User: The site on stage III sporulation protein AB from Faecalibacterium is mostly helical, with nonpolar side chains lying among charged and polar ones. How does a nanobody cover such a surface without stripping water from groups it cannot satisfy?

The target sequence is: MSAAALRWAAAALLAVCGFCAGDARRQKLARRRRTLEQTIALLTRLRQEIAYRRTDLGQLYRTLAAEYSPGDSLGRAMKKAECFAGMQPPADLSLEEAACFAVCFGQLGRTDAGRACAQLDYYLRRFGVFLEKAREEERLSASMDRRLGLAAGAILGLLVL

The starting nanobody is: EVQLVESGGGLVQPGGSLRLSCAASGRTSDIFLMAWYRQAPGKGRELVAGIFNGELKLYADSVKGRFTISRDNAKNTLYLQMNSLRPEDTAVYYCAAFGPPDFNQPVNYHTLADYWGQGTLVTVSS

Folding the sequences together gives this model.
Amino acid sequence: MSAAALRWAAAALLAVCGFCAGDARRQKLARRRRTLEQTIALLTRLRQEIAYRRTDLGQLYRTLAAEYSPGDSLGRAMKKAECFAGMQPPADLSLEEAACFAVCFGQLGRTDAGRACAQLDYYLRRFGVFLEKAREEERLSASMDRRLGLAAGAILGLLVL
Amino acid sequence: EVQLVESGGGLVQPGGSLRLSCAASGRTSDIFLMAWYRQAPGKGRELVAGIFNGELKLYADSVKGRFTISRDNAKNTLYLQMNSLRPEDTAVYYCAAFGPPDFNQPVNYHTLADYWGQGTLVTVSS
């Protein structure tokens, strides 16, 4: 193998490594956004079910846990727990998002239906803000991290040549 | 009406350890969550670690594996064991406590975030 061919192969590998590192961060942010979307959907469903006073919380938990994929962080959290108060926050969430999750679900079932609906409305607003921020961070990362990774890889590739 | 008092801050060399304490007094039965925040010079206050429902522990990625949060319910005291300290850990550390929503009122944002200690300075420098 010629020395020039080896140098070009090394340069290409560095560029690919830079791109992959940027893409991994984007994927992490996408998982966080998806988990927030699913959390909002779960809270919306809870709000609706409690408002009509048709639902034992234990039965509702089992029904809703079956609706989420075990491949999703929220689905795994629901499968590991036996009730809403026992859920651990999904690992995809930021620390502040996880704290909000823990407070929200840890207090379910401790109040009457009217107060539970008011609490759910508050947390839906809070998670809505988290989701908008997560969407913006994901959008910014998608345009910037790949560019920075490819640029860094190209610069290192030129140095190797 | 919860009062939080931090202690245990100081100067330590990189790689060293400190243990922060936060004594809670007043209406401590209203506390569902306790947490540690820190504020480095020129930066905003950031959440470092939290303890929920007495046993669920969450950590910021920057401190995971180095810091350990714990709570002694008998003494109403929150602890943060900080090991393998780095210069970037230099900050004022604040204890925070979160109360439950008022069951007779709409959810109150202020109850969830309003109890803070005075802060204790941690300096990591050679």

Reply: Comparing each candidate with the incumbent, the best design so far, shows which side chains suit the site. All structures and outcomes here are computed, with no affinity measurements behind them. Numbering runs sequentially along each chain rather than by an antibody scheme, and every mutation is in the binder.

User: What does proline in place of Phe103, in CDR3, do?

Reply: The starting design has no reliable pose, so the phenylalanine's partners are unknown. The mutation is predicted to be neutral. The pose remains uncertain, and the start stays the incumbent.

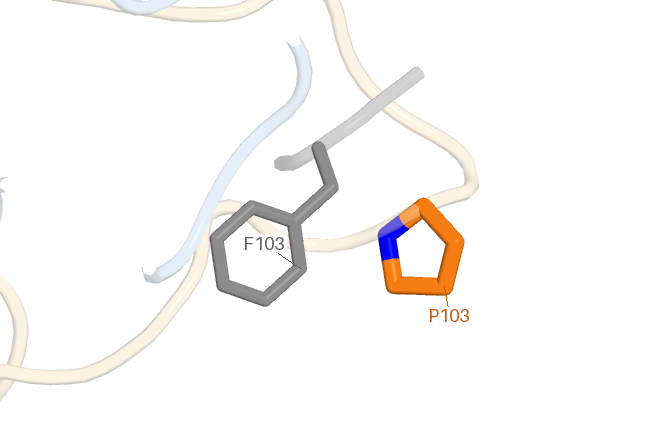
Proline in place of Phe103, with the old binder laid onto the new pose; old side chains are gray, new ones orange and target residues blue, though none is close enough to appear here. Only one of the repeated predictions is pictured each time, with dashes for its possible hydrogen bonds; the discussion ignores those that don't recur across predictions.

User: And threonine in place of neighboring Asp102?

Reply: This removes a CDR3 charge with no assignable contacts, and is predicted to be deleterious. Neither version docks convincingly, so the structures offer no reason.

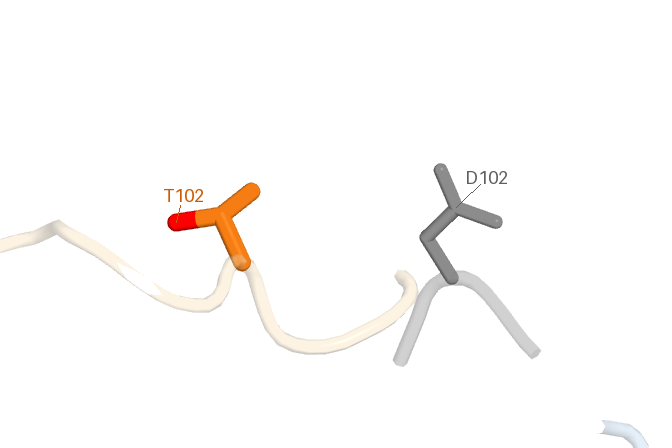
Threonine in place of Asp102, with the old binder laid onto the new pose and no target residue near enough to draw.

User: What about aspartate in place of Phe103?

Reply: Exchanging that unplaced ring for a charge is predicted to be neutral. There is still no dependable pose, and the incumbent stands.

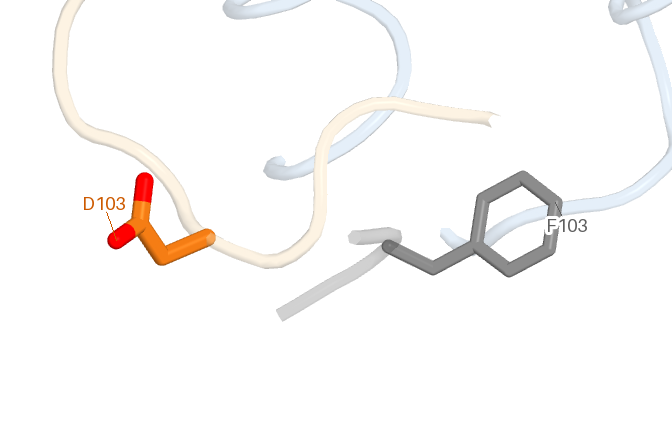
Aspartate in place of Phe103, with the old binder overlaid on the new pose and no target residue in range.

User: In CDR2, how does aspartate in place of Leu58 fare?

Reply: The leucine's contacts are also unresolved. This candidate is predicted to be deleterious. Losing nonpolar surface may matter, but without a settled pose that is a guess.

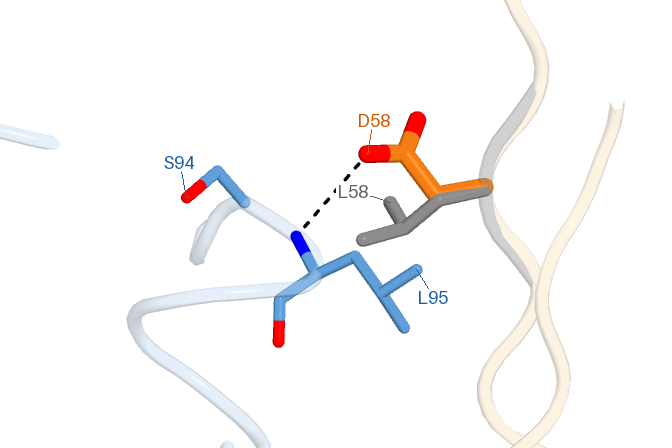
Aspartate in place of Leu58 near target Ser94 and Leu95, with the old binder laid onto the new pose.

User: Suppose CDR3 takes aspartate in place of Asn104 and isoleucine in place of Leu112.

Reply: Neither original residue has known partners, and the pair is predicted to be deleterious. The docking stays ambiguous, and neither mutation can be blamed individually.

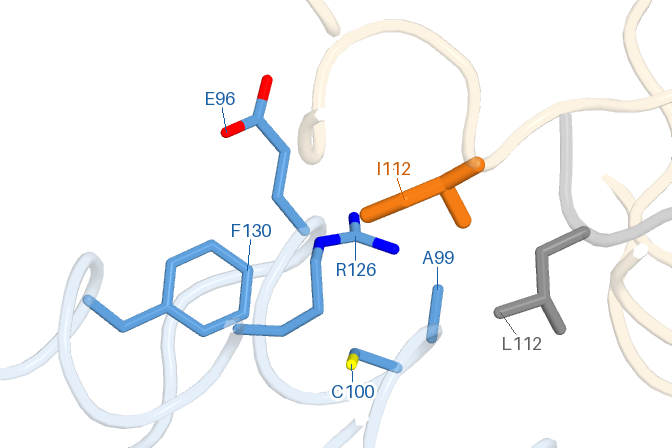
Isoleucine in place of Leu112 near target Glu96, Ala99, Cys100, Arg126 and Phe130, with the old binder laid onto the new pose.

User: What about leucine in place of Phe32, in CDR1?

Reply: The phenylalanine has no defined position against the target. Its replacement is predicted to be beneficial, and this candidate becomes the incumbent. A credible pose appears, with Leu32 resting on target Gln107. A smaller, more flexible hydrophobic side chain may fit this helix better than a ring.

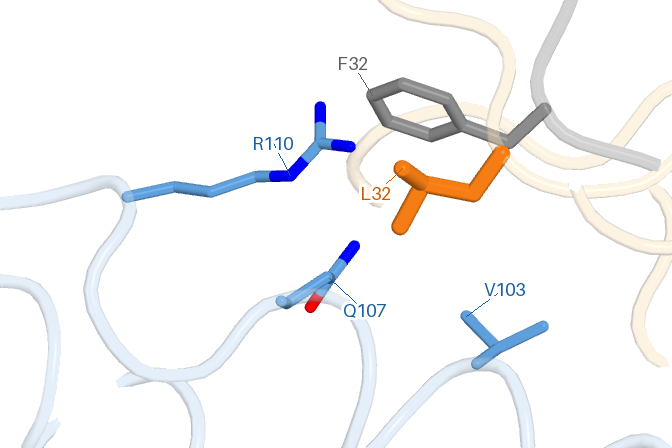
Leucine in place of Phe32, with target Val103, Gln107 and Arg110.

User: On that background, what does aspartate in place of Asn108 do?

Reply: This CDR3 asparagine has a backbone hydrogen bond with target Arg126. The mutation is predicted to be strongly deleterious, and the pose becomes unreliable. An acid near arginine might look attractive, so the contacts do not explain the result. The cost of partly burying a charge is one possibility.

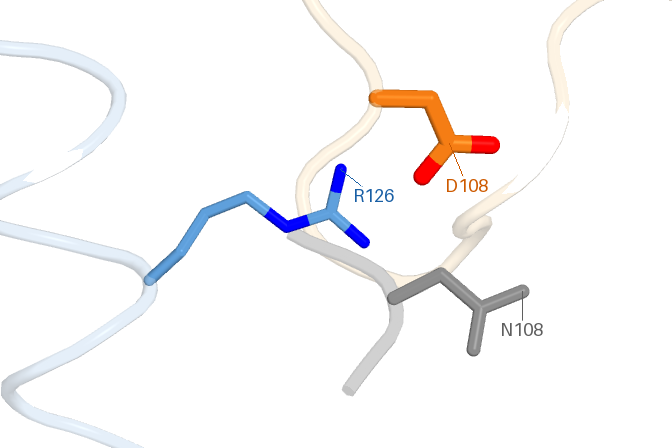
Aspartate in place of Asn108 beside target Arg126, with the variant laid onto the earlier pose.

User: How about valine in place of Phe52 together with proline in place of Phe103?

Reply: Phe52, in CDR2, lies against target Gly106, while Phe103 meets target Gln119 and Tyr122. The combination is predicted to be strongly beneficial, and both mutations are carried forward.

Val52 sits on target Ala102 and Val103, whereas Pro103 has no consistent partner. Binder Phe98 gains contact with target Val103 and Tyr122, and binder Leu33 leaves Val103. The compact valine may let the helix settle closer, while proline may restrain CDR3. Proline alone is neutral in the starting design, which hints at valine, but that different background cannot settle the credit.

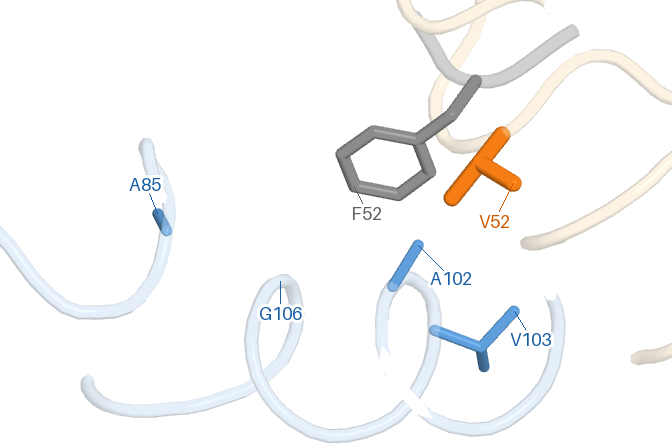
Valine in place of Phe52, with target Ala85, Ala102, Val103 and Gly106.

User: What happens with arginine in place of Leu58?

Reply: In the incumbent, Leu58 covers target Ala98 and Ala99. Arginine is predicted to be strongly deleterious, leaving no trustworthy pose. Alanine side chains offer nothing to compensate a buried charge. Since aspartate also loses here, the position probably needs nonpolar character.

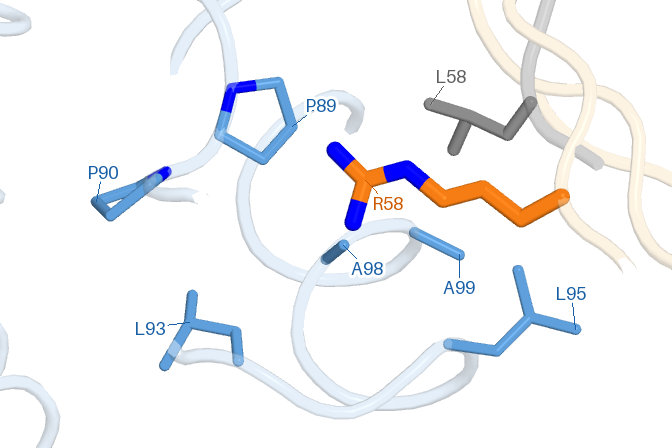
Arginine in place of Leu58, with target residues including Pro89, Leu95, Ala98 and Ala99.

User: And phenylalanine in place of Leu112?

Reply: The leucine touches target Ala99, Cys100 and Arg126. Phenylalanine is predicted to be beneficial and joins the incumbent.

Phe112 keeps target Cys100 and Arg126, gives up Ala99, and reaches Val103 and Glu96, with a backbone hydrogen bond to the glutamate. Binder Leu33 now meets target Ala99, and binder Gln105 gains packing against target Tyr122 and a backbone hydrogen bond with Arg125. The broad ring plausibly spans the space between helices better than leucine or isoleucine can.

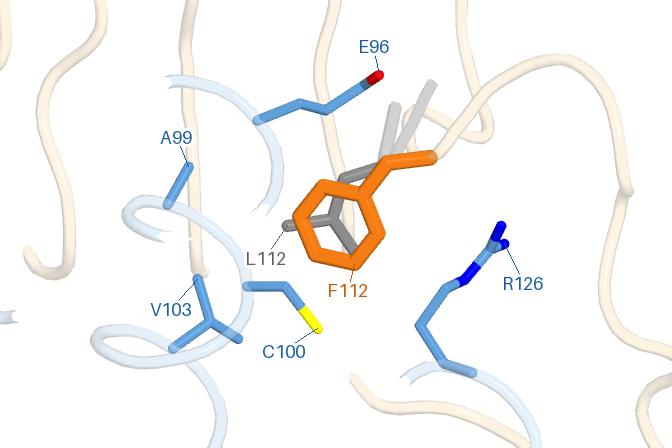
Phenylalanine in place of Leu112, with target Glu96, Ala99, Cys100, Val103 and Arg126.

User: How does threonine in place of Leu32 compare?

Reply: Leu32 now leans on target Val103 and Gln107. The mutation is predicted to be deleterious. Threonine only grazes those residues, and the contacts of binder Leu33 with target Ala99 and binder Gln105 with target Arg125 disappear. Binder Pro103 gains a backbone hydrogen bond with that arginine, and Phe112 picks up the alanine, apparently without compensating. Threonine is probably too short and polar, so leucine stays.

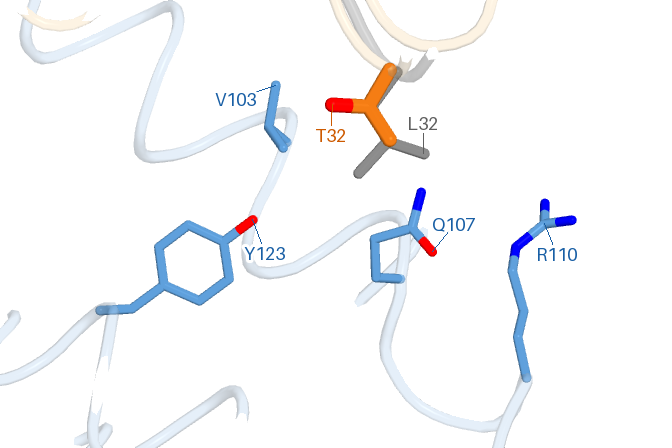
Threonine in place of Leu32, with target Val103, Gln107, Arg110 and Tyr123.

User: What about tryptophan in place of Val52, plus glutamine in place of Tyr109?

Reply: Val52 contacts target Ala102 and Val103. Tyr109, in CDR3, rests on target Val129 and has a backbone hydrogen bond with Lys133. Together, the mutations are predicted to be strongly deleterious.

Trp52 shifts to target Gly106, and Gln109 keeps target Val129 but loses the bond. Binder Leu33 and Phe112 gain target Val103 and Ala99, respectively. However, framework Tyr37 loses its hydrogen bond to target Glu96, and binder Phe98 leaves target Tyr122 and Tyr123. Tryptophan resembles the original Phe52 in its contact, suggesting that bulk here displaces the binder, although the glutamine may contribute.

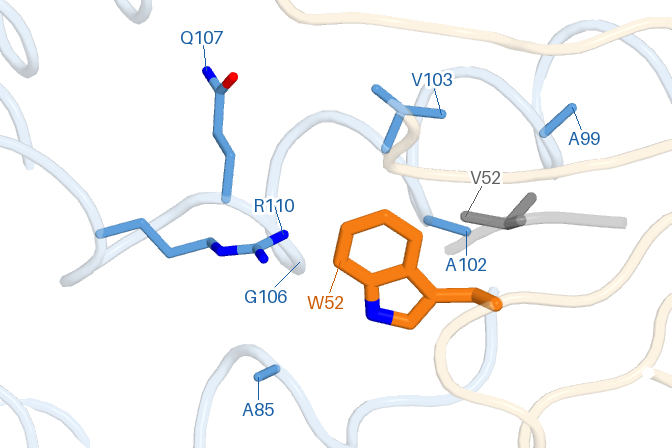
Tryptophan in place of Val52, with target residues including Ala102, Val103 and Gly106.

User: Suppose CDR3 has tyrosine in place of Pro100 and valine in place of Pro106.

Reply: Pro100 only brushes target Gln107 and Gln119, as Pro106 does target Tyr122. This candidate is predicted to be deleterious.

Tyr100 engages both glutamines, while Val106 finds no lasting contact. Binder Phe98 gains target Arg126, and binder Tyr109 gains target Tyr122 and Arg125. Yet binder Gln105 loses those last two partners, and binder Pro101 leaves target Tyr123. One or both prolines may shape the loop despite hardly touching the target.

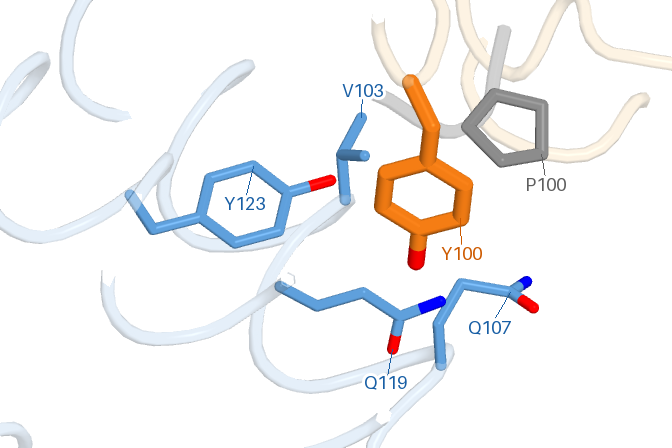
Tyrosine in place of Pro100, with target Val103, Gln107, Gln119 and Tyr123.

User: What does tryptophan in place of Phe98 do?

Reply: This CDR3 phenylalanine nestles against target Val103, Tyr122 and Tyr123. Enlarging it is predicted to be deleterious. Trp98 touches target Cys100 instead. Binder Leu33 and Val107 lose target Ala99 and Val129, respectively, and Phe112 loses its backbone bond with target Glu96. The indole seems too large for the space phenylalanine occupies.

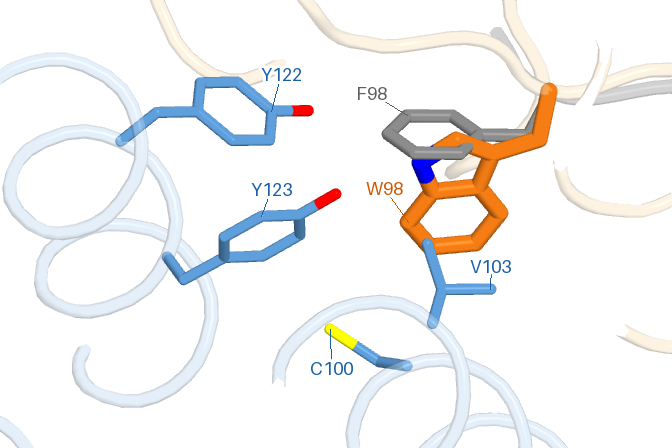
Tryptophan in place of Phe98, with target Cys100, Val103, Tyr122 and Tyr123.

User: And glutamine in place of Tyr59 with arginine in place of Tyr109?

Reply: Tyr59, in CDR2, skims target Leu95, while Tyr109 has its contacts with target Val129 and Lys133. The pair is predicted to be neutral, so the incumbent remains. Both new residues preserve those contacts, and Arg109 adds a salt bridge to target Glu132. That bridge may only repay the cost of displacing water, or the two mutations may offset each other.

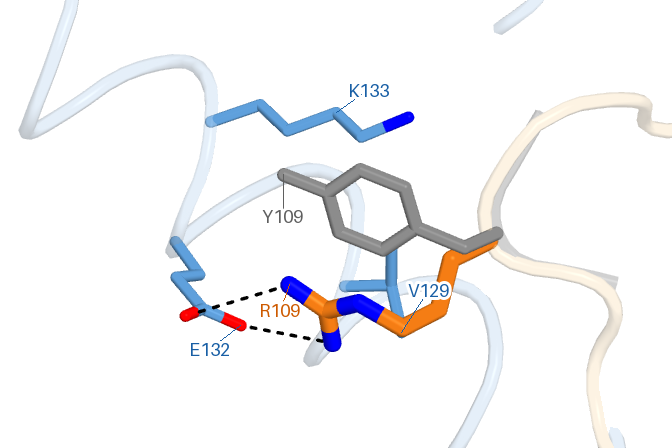
Arginine in place of Tyr109, with target Val129, Glu132 and Lys133.

User: Which design ranks highest overall?

Reply: It carries leucine in place of Phe32, valine in place of Phe52, proline in place of Phe103 and phenylalanine in place of Leu112. Relative to the start, this set is predicted to be strongly beneficial, and the interface is modelled with confidence.

Its sequence is: EVQLVESGGGLVQPGGSLRLSCAASGRTSDILLMAWYRQAPGKGRELVAGIVNGELKLYADSVKGRFTISRDNAKNTLYLQMNSLRPEDTAVYYCAAFGPPDPNQPVNYHTFADYWGQGTLVTVSS

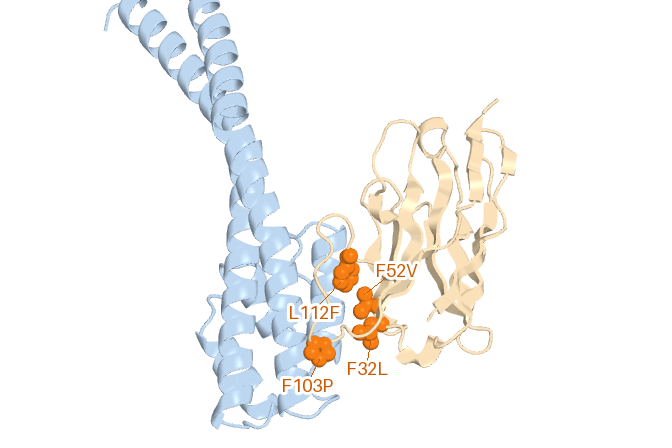
The whole final complex, with the target pale blue, the binder pale orange and side chains that differ from the start as orange spheres.

User: What does this target want from a binder?

Reply: The predictions favor well-sized hydrophobic side chains around target Val103: leucine at binder position 32, a compact valine at 52, and phenylalanines at 98 and 112. Binder Leu33 and Leu58 cover the neighboring alanine patch, and framework Tyr37 hydrogen bonds to target Glu96.

Along the other helix, they favor a proline-rich CDR3. Its Pro101, Pro103 and Val107 supply packing, while Gln105, Asn108, Tyr109 and Thr111 form backbone hydrogen bonds across target Arg125, Arg126 and Lys133. Binder positions 59 and 109 tolerate glutamine and arginine as a pair.

The predictions disfavor charge at binder position 58, aspartate at 108, threonine or phenylalanine at 32, and tryptophan at 98. Less certainly, because the evidence comes from paired mutations, they also disfavor large rings at 52 and replacing the prolines at 100 and 106.